A minibinder against a cyanobacterial phycobilisome protein

The surface we are covering is a mostly helical face of a phycobilisome protein from Cyanobacteriota, where aromatic and aliphatic side chains lie among charged ones. Our 72-residue minibinder lays two helices across it. Every structure and every effect on binding here comes from computation, with nothing measured.

The target sequence: MLSRARKLGIEAEGRYAAESELVFWEEYAASFALRREAYRHLRAAEKQIVEQTQAKLAALYPKFFQQGNQDLSTKWKTDTLRVLRHCATAVLTADSDRFRENFLVWFQTLMQAFAMQEQCNRTYELLQTEVKRLLPPAEATLVCEALELSRQILGETAQR

The starting binder: NEYLKNFLASFVEDFKEIIKSIDDIDEELKEELKEYVKEMIEEFAKIFKKYFGLSEEEVEELIEWGYELLDE

Computed backbone of the complex, before any changes:
Amino acid sequence: MLSRARKLGIEAEGRYAAESELVFWEEYAASFALRREAYRHLRAAEKQIVEQTQAKLAALYPKFFQQGNQDLSTKWKTDTLRVLRHCATAVLTADSDRFRENFLVWFQTLMQAFAMQEQCNRTYELLQTEVKRLLPPAEATLVCEALELSRQILGETAQR
Amino acid sequence: NEYLKNFLASFVEDFKEIIKSIDDIDEELKEELKEYVKEMIEEFAKIFKKYFGLSEEEVEELIEWGYELLDE
């Protein structure tokens, strides 16, 4: 929302600015009740979503949470809850550019440093499946848009 | 005018409740959301000025009103 509003202000030189800016705000205001409920339902279900995703990952990929002698399941849960909470705020704010710039790009650097891109692809793909099962369709659509952006950024393989 | 002021009030109140519900462990997220709300109030006032022809003084009053709601 905020990033889009600022971009529209830059592009508008008086000819379409007032009408398009107001339409944009009216659209956000009309969607805000849905975004608020999506946020609340996602936060209420976050533990269930993460635990069910963890169980499915362990069943599908028996070594998913193993790195040498270390069990990564607790760190994965903490990191996944953090991303999910940022997804929830991105749904509420309707600002994917701010979500990308303030969180995902930074977290991508950490995932690349630990070579976790494949795990991120599997994680954020399965999280979308769980969200679709647990949330009403319109809310799940909004949340899955944020989760898909997370999958694309955090699962991106560095090109050499 | 009154419809959009009522939206701003509802927006600020809902974000206050969300911020209040965040654990202190997530302090960084709390501060990010507080800053987001303040920036949204300012952008809202700028768009209202442009669309409804508000004076600089009216814009400042709207921003102050939004900030006071957030701090209540």
């Amino acid at each position: 929302m905020l990033s889009r509003a600022r971009k529209l202000g830059i592009e508008a030189e008086g000819r379409y600015a007032a009408e398009s800016e107001l339409v944009f705000w009216e659209e956000y205001a009309a969607s805000f009740a849905l975004r608020r409920e999506a946020y609340r339902h996602l936060r209420a279900a976050e533990k269930q979503i993460v635990e069910q995703t963890q169980a499915k990952l362990a069943a599908l990929y028996p070594k998913f949470f193993q790195q040498g002698n270390q069990d990564l399941s607790t760190k994965w849960k903490t990191d996944t809850l953090r991303v999910l909470r940022h997804c929830a705020t991105a749904v509420l704010t309707a600002d994917s550019d701010r979500f990308r710039e303030n969180f995902l790009v930074w977290f991508q650097t950490l995932m690349q440093a630990f070579a976790m891109q494949e795990q991120c692809n599997r994680t954020y793909e399965l999280l979308q499946t769980e969200v679709k099962r647990l949330l009403p369709p319109a809310e799940a659509t909004l949340v899955c848009e944020a989760l898909e952006l997370s999958r694309q950024i955090l699962g991106e393989t560095a090109q050499r | 005018n009154e419809y959009l002021k009522n939206f701003l009030a509802s927006f600020v109140e809902d974000f206050k409740e969300i911020i209040k519900s965040i654990d202190d462990i997530d302090e960084e997220l709390k501060e990010e959301l507080k800053e987001y709300v303040k920036e949204m109030i300012e952008e809202f006032a700028k768009i209202f000025k442009k669309y409804f022809g508000l004076s600089e003084e009216e814009v400042e009053e709207l921003i102050e009103w939004g900030y006071e709601l957030l701090d209540e």

Each round puts mutations into the binder that is the running best, initially this one, and compares the two.

1. With L33Y and K50L, computed binding goes down sharply, and the starting design stays. Binder Leu33 originally rests on target Thr89, and Lys50 pairs with target Glu21. The variant has no reliable pose, so added bulk and lost charge are only possible explanations.

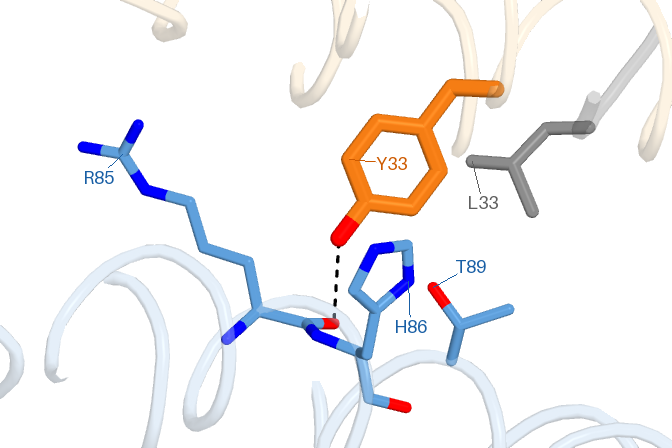
L33Y near target Arg85, His86 and Thr89, with the old side chain gray, the new one orange and target residues blue. Throughout, dashed lines are the polar contacts of just the one model drawn; some don't hold up in repeat predictions, and the text doesn't count them.

2. N1G with Y36F is predicted to improve binding, and both mutations enter the running best. Binder position 1 has no lasting contact either way. Phe36 keeps the tyrosine's contacts with target Leu2, Thr93 and Arg98 and adds Met1, while binder Glu32 gains target Arg98 and Asn102. Dropping the hydroxyl may suit this largely nonpolar spot.

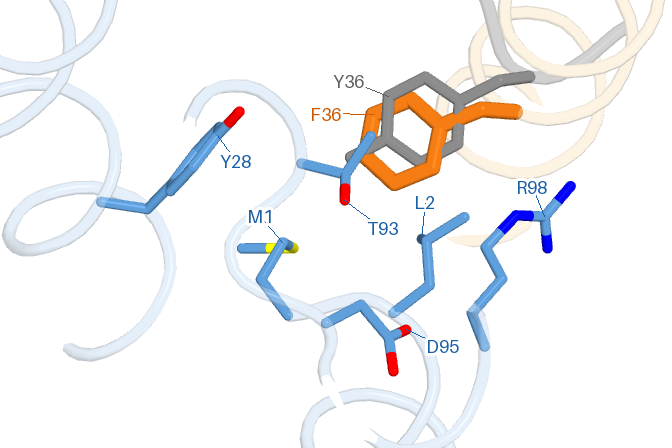
Y36F among target Met1, Leu2, Tyr28, Thr93, Asp95 and Arg98.

3. S21E and L29N are strongly favored by the calculation, and we carry both forward. Where serine had no stable partner, binder Glu21 forms a salt bridge with target Arg40. Binder Leu29 packed against target Arg85 and His86; asparagine hydrogen-bonds to His86 and Thr89. Matching polar groups to a polar surface plausibly outweighs the salt bridges lost at target Arg36 and Arg85.

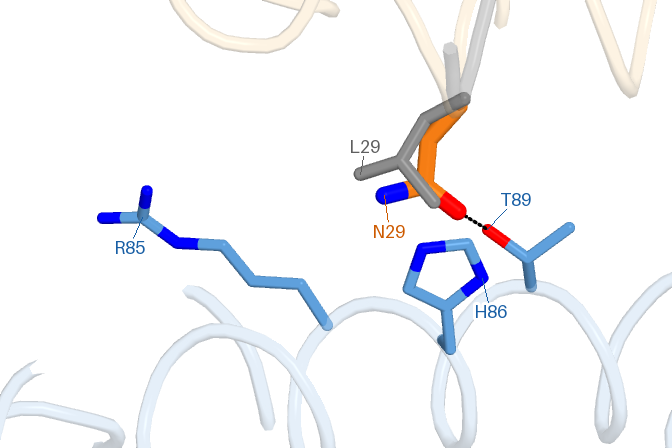
L29N beside target Arg85, His86 and Thr89.

4. The F15Y and F36M variant is predicted to bind much worse, so we leave it behind. Binder Tyr15 replaces packing on target Tyr28 with a hydrogen bond and adds one to the Leu92 backbone, while Met36 loses target Met1. The new bonds may not repay the burial of a hydroxyl and the loss of a ring.

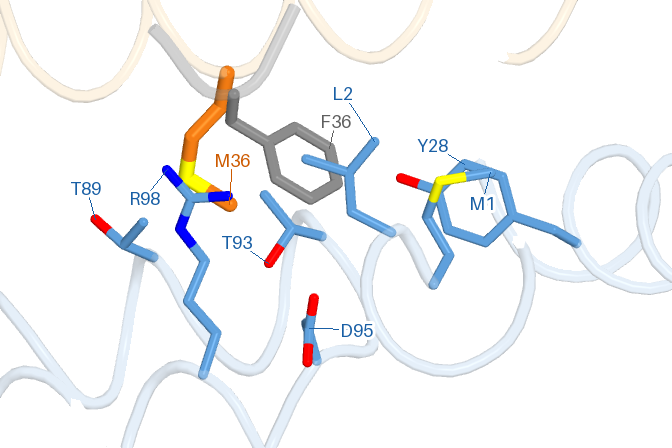
F36M near target Met1, Leu2, Thr93 and Arg98.

5. F11L and F44L are predicted to be helpful, giving a new running best. Binder Leu11 keeps target Tyr28 and adds Ala29, and Leu44 stays on target Trp25. Binder Asp14 also recovers its salt bridge with target Arg36. Perhaps the smaller side chains let the helices settle more comfortably, though we cannot divide the credit.

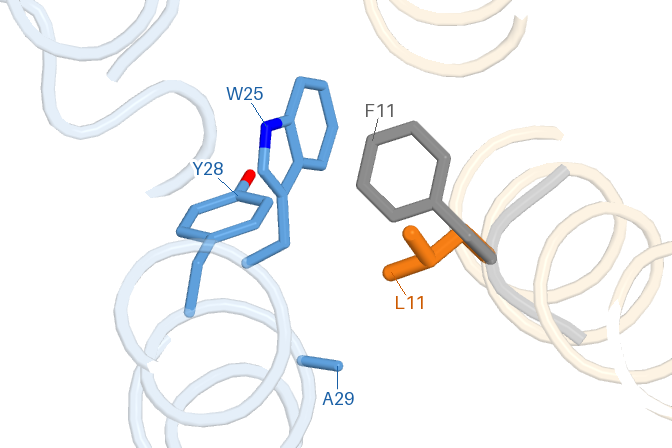
F11L against target Trp25, Tyr28 and Ala29.

6. E43N with K50I is predicted to impair binding severely, and neither is kept. Binder Glu43 and Lys50 had salt bridges with target Arg6 and Glu21, respectively. Asn43 instead hydrogen-bonds to target Trp25, and Ile50 touches target Arg15 and Ala18. These seem poor substitutes for the charge pairing.

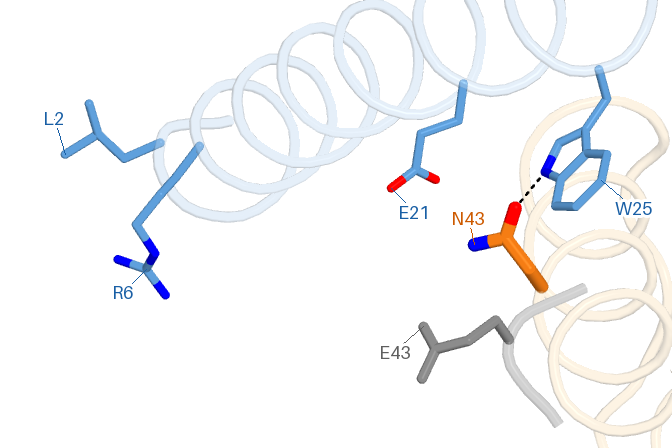
E43N with target Leu2, Arg6, Glu21 and Trp25.

7. When E43N comes with Y51V, computed binding goes down, and the running best stands. The bridge to target Arg6 again disappears. Binder Val51 touches target Ala18 and Glu19, but lacks the tyrosine's hydrogen bonds to Glu21 and the Ala17 backbone. Either loss could matter.

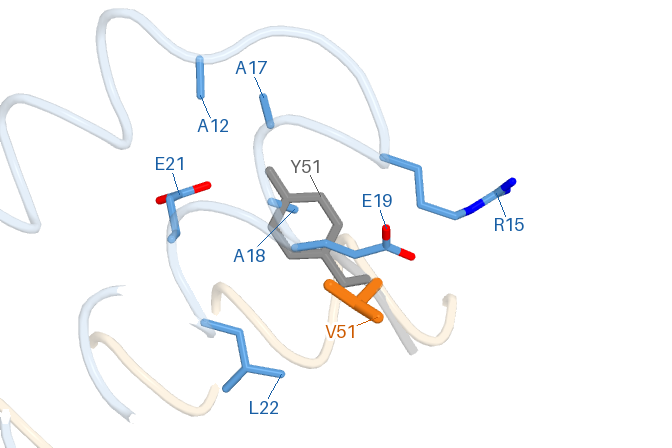
Y51V near target Ala17, Ala18, Glu19 and Glu21.

8. The calculation disfavors K46Q with K50I, and we discard them. Binder position 46 has no persistent partner before or after, while Ile50 trades the salt bridge with target Glu21 for contact with Ala18. That points toward the value of Lys50, although an indirect effect from position 46 remains possible.

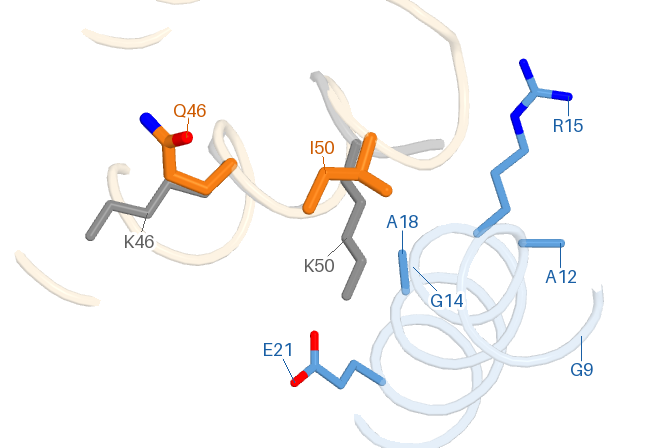
K50I and K46Q, with target Arg15, Ala18 and Glu21 among the residues drawn.

9. E21Y and E28Y are predicted to be very harmful and go no further. Binder Tyr21 gives up target Arg40 and only grazes Tyr39. Binder Tyr28 still lies on target His86 and bonds to the Asn102 backbone, but loses the glutamate's bridge to Arg82 and hydrogen bond to His86. Neutral rings apparently serve these arginines less well than acids.

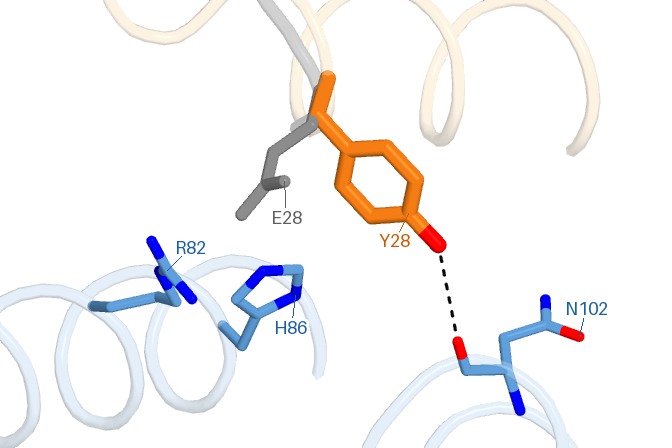
E28Y beside target Arg82, His86 and Asn102.

10. For I18Y with F52W, computed binding drops a long way, so the running best is unchanged. Binder Ile18 nestled among target Arg36, Tyr39, Arg40 and Leu92; tyrosine picks up Phe32 but loses Tyr39 and Arg40. Binder Trp52 leaves the phenylalanine's partner, target Leu22, and just brushes Ala18. The larger rings may not fit.

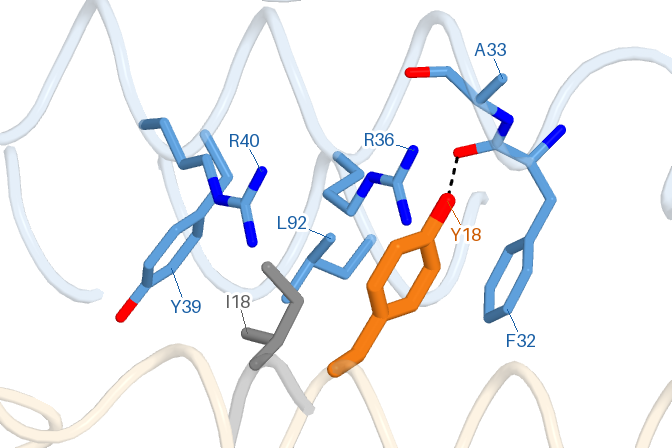
I18Y among target Phe32, Arg36, Tyr39, Arg40 and Leu92.

11. F36I and M40F are heavily disfavored by the calculation and are dropped. Binder Ile36 keeps target Thr93 and Arg98 but loses Met1 and Leu2. Phe40 adds target Met1 to the methionine's contacts with Leu2 and Trp25. Moving the ring one turn along the helix does not appear to compensate.

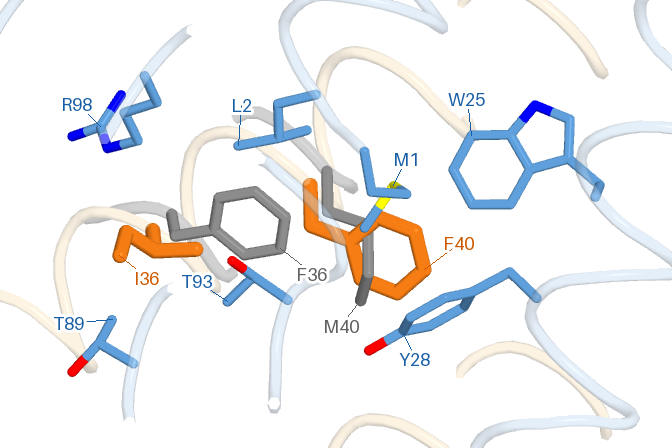
F36I and M40F near target Met1, Leu2, Trp25, Thr93 and Arg98.

12. With D14E and F15M, the design is predicted to bind worse, and we set it aside. Binder Glu14 stays on target Phe32 but misses the salt bridge with Arg36, suggesting that length matters as well as charge. Binder Met15 also keeps target Phe32, while exchanging Tyr28 for Leu92.

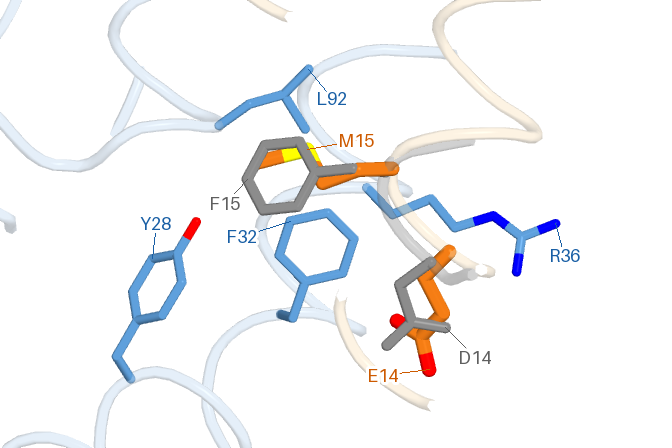
F15M and D14E with target Tyr28, Phe32, Arg36 and Leu92.

13. Pairing I18Y with F36Q is predicted to impair binding greatly, so the running best remains. The variant finds no trustworthy pose, leaving us no new contacts to read. Binder Ile18 and Phe36 both supplied nonpolar packing, which a bulky phenol and a polar amide might disrupt.

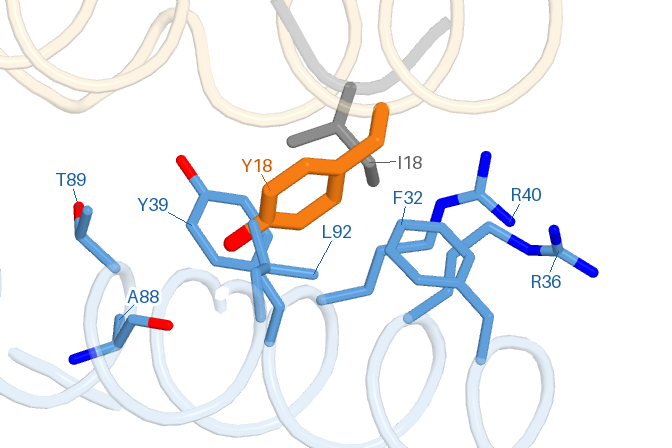
I18Y laid onto the earlier design's pose, near target Arg36, Tyr39, Arg40 and Leu92.

14. E28V and Y51F are predicted to be harmful, and we keep neither. Binder Val28 loses target Arg82 and His86 without finding another steady partner. Phe51 packs on target Ala18, Glu19 and Leu22, but cannot hydrogen-bond to Ala17 or Glu21. Both sites seem to reward polar groups.

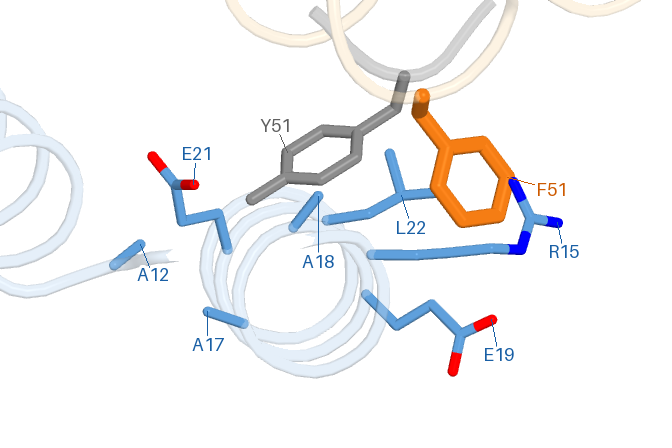
Y51F near target Ala17, Ala18, Glu19, Glu21 and Leu22.

15. Computed binding falls with E39D and L44Q, so these are not carried on. Binder Glu39 bridged target Arg6 and Arg98, whereas the shorter aspartate reaches only Arg98. Gln44 still touches target Trp25, though an amide is probably a poorer neighbor for that ring than leucine.

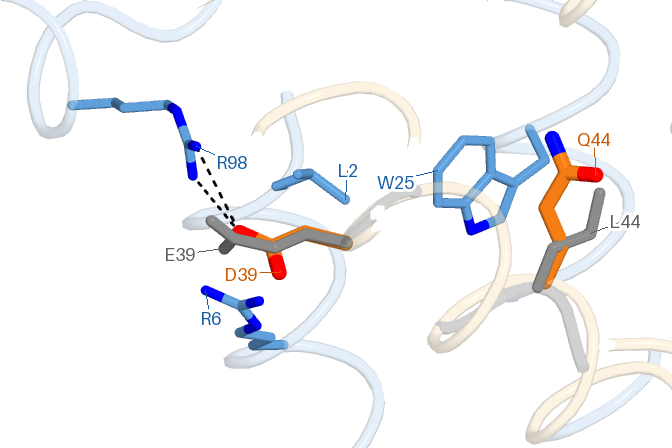
E39D and L44Q with target Leu2, Arg6, Trp25 and Arg98.

16. F15V together with E21M is predicted to bind far worse than the running best, which stays. Binder Val15 no longer holds target Tyr28 or Phe32, presumably being too short. Binder Met21 hardly meets target Arg40, where glutamate made a salt bridge.

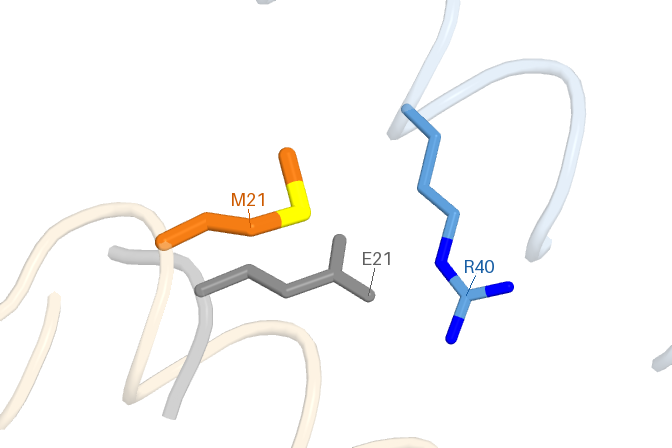
E21M next to target Arg40.

17. F36L and L44V are strongly disfavored by the calculation and are not adopted. Binder Leu36 retains target Arg98 but loses Met1, Leu2 and Thr93, while Val44 remains on target Trp25. Farther off, binder Glu28 releases target Arg82 and His86. Smaller side chains may leave the interface poorly seated.

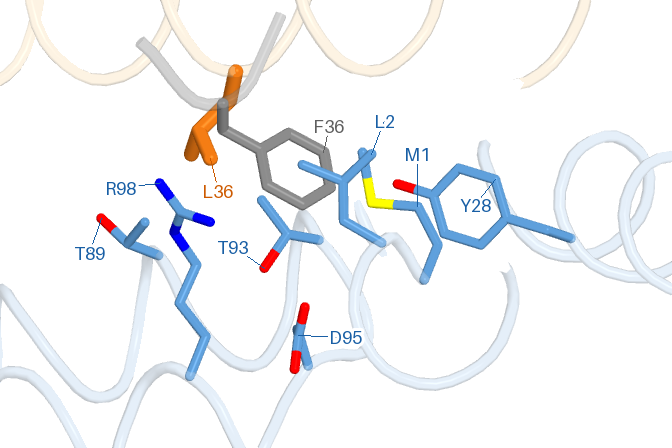
F36L near target Met1, Leu2, Thr93 and Arg98.

The best design overall comes from round 5. It carries N1G, F11L, S21E, L29N, Y36F and F44L, has a confidently modelled interface, and is predicted to bind far better than the start.

Its sequence: GEYLKNFLASLVEDFKEIIKEIDDIDEENKEELKEFVKEMIEELAKIFKKYFGLSEEEVEELIEWGYELLDE

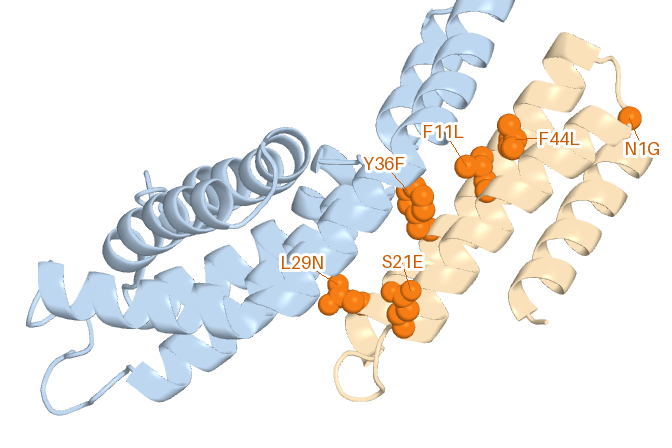
The final complex, with the target pale blue, the binder pale orange and side chains that differ from the start as orange spheres.

So what does this target want? Because mutations came in pairs, preferences at single positions are inferences. The predictions favor a nonpolar center fitted to shape: binder Phe36 against target Met1, Leu2 and Thr93, binder Phe15 against target Tyr28 and Phe32, and a compact Ile18 by target Tyr39 and Leu92. Leucines suit binder positions 11 and 44, on target Tyr28 and Trp25.

Around that center, they favor complementary charges. Binder Asp14 meets target Arg36, and binder glutamates 21, 28, 39 and 43 serve target Arg40, Arg82, Arg98 and Arg6. Binder Lys50 and Tyr51 engage target Glu21, while binder Asn29 hydrogen-bonds to target His86 and Thr89.

The calculations argue against neutralizing those charges, changing the reach of the acids at binder positions 14 and 39, giving up the rings at 15 and 36 or the hydroxyl at 51, and enlarging Ile18 to tyrosine.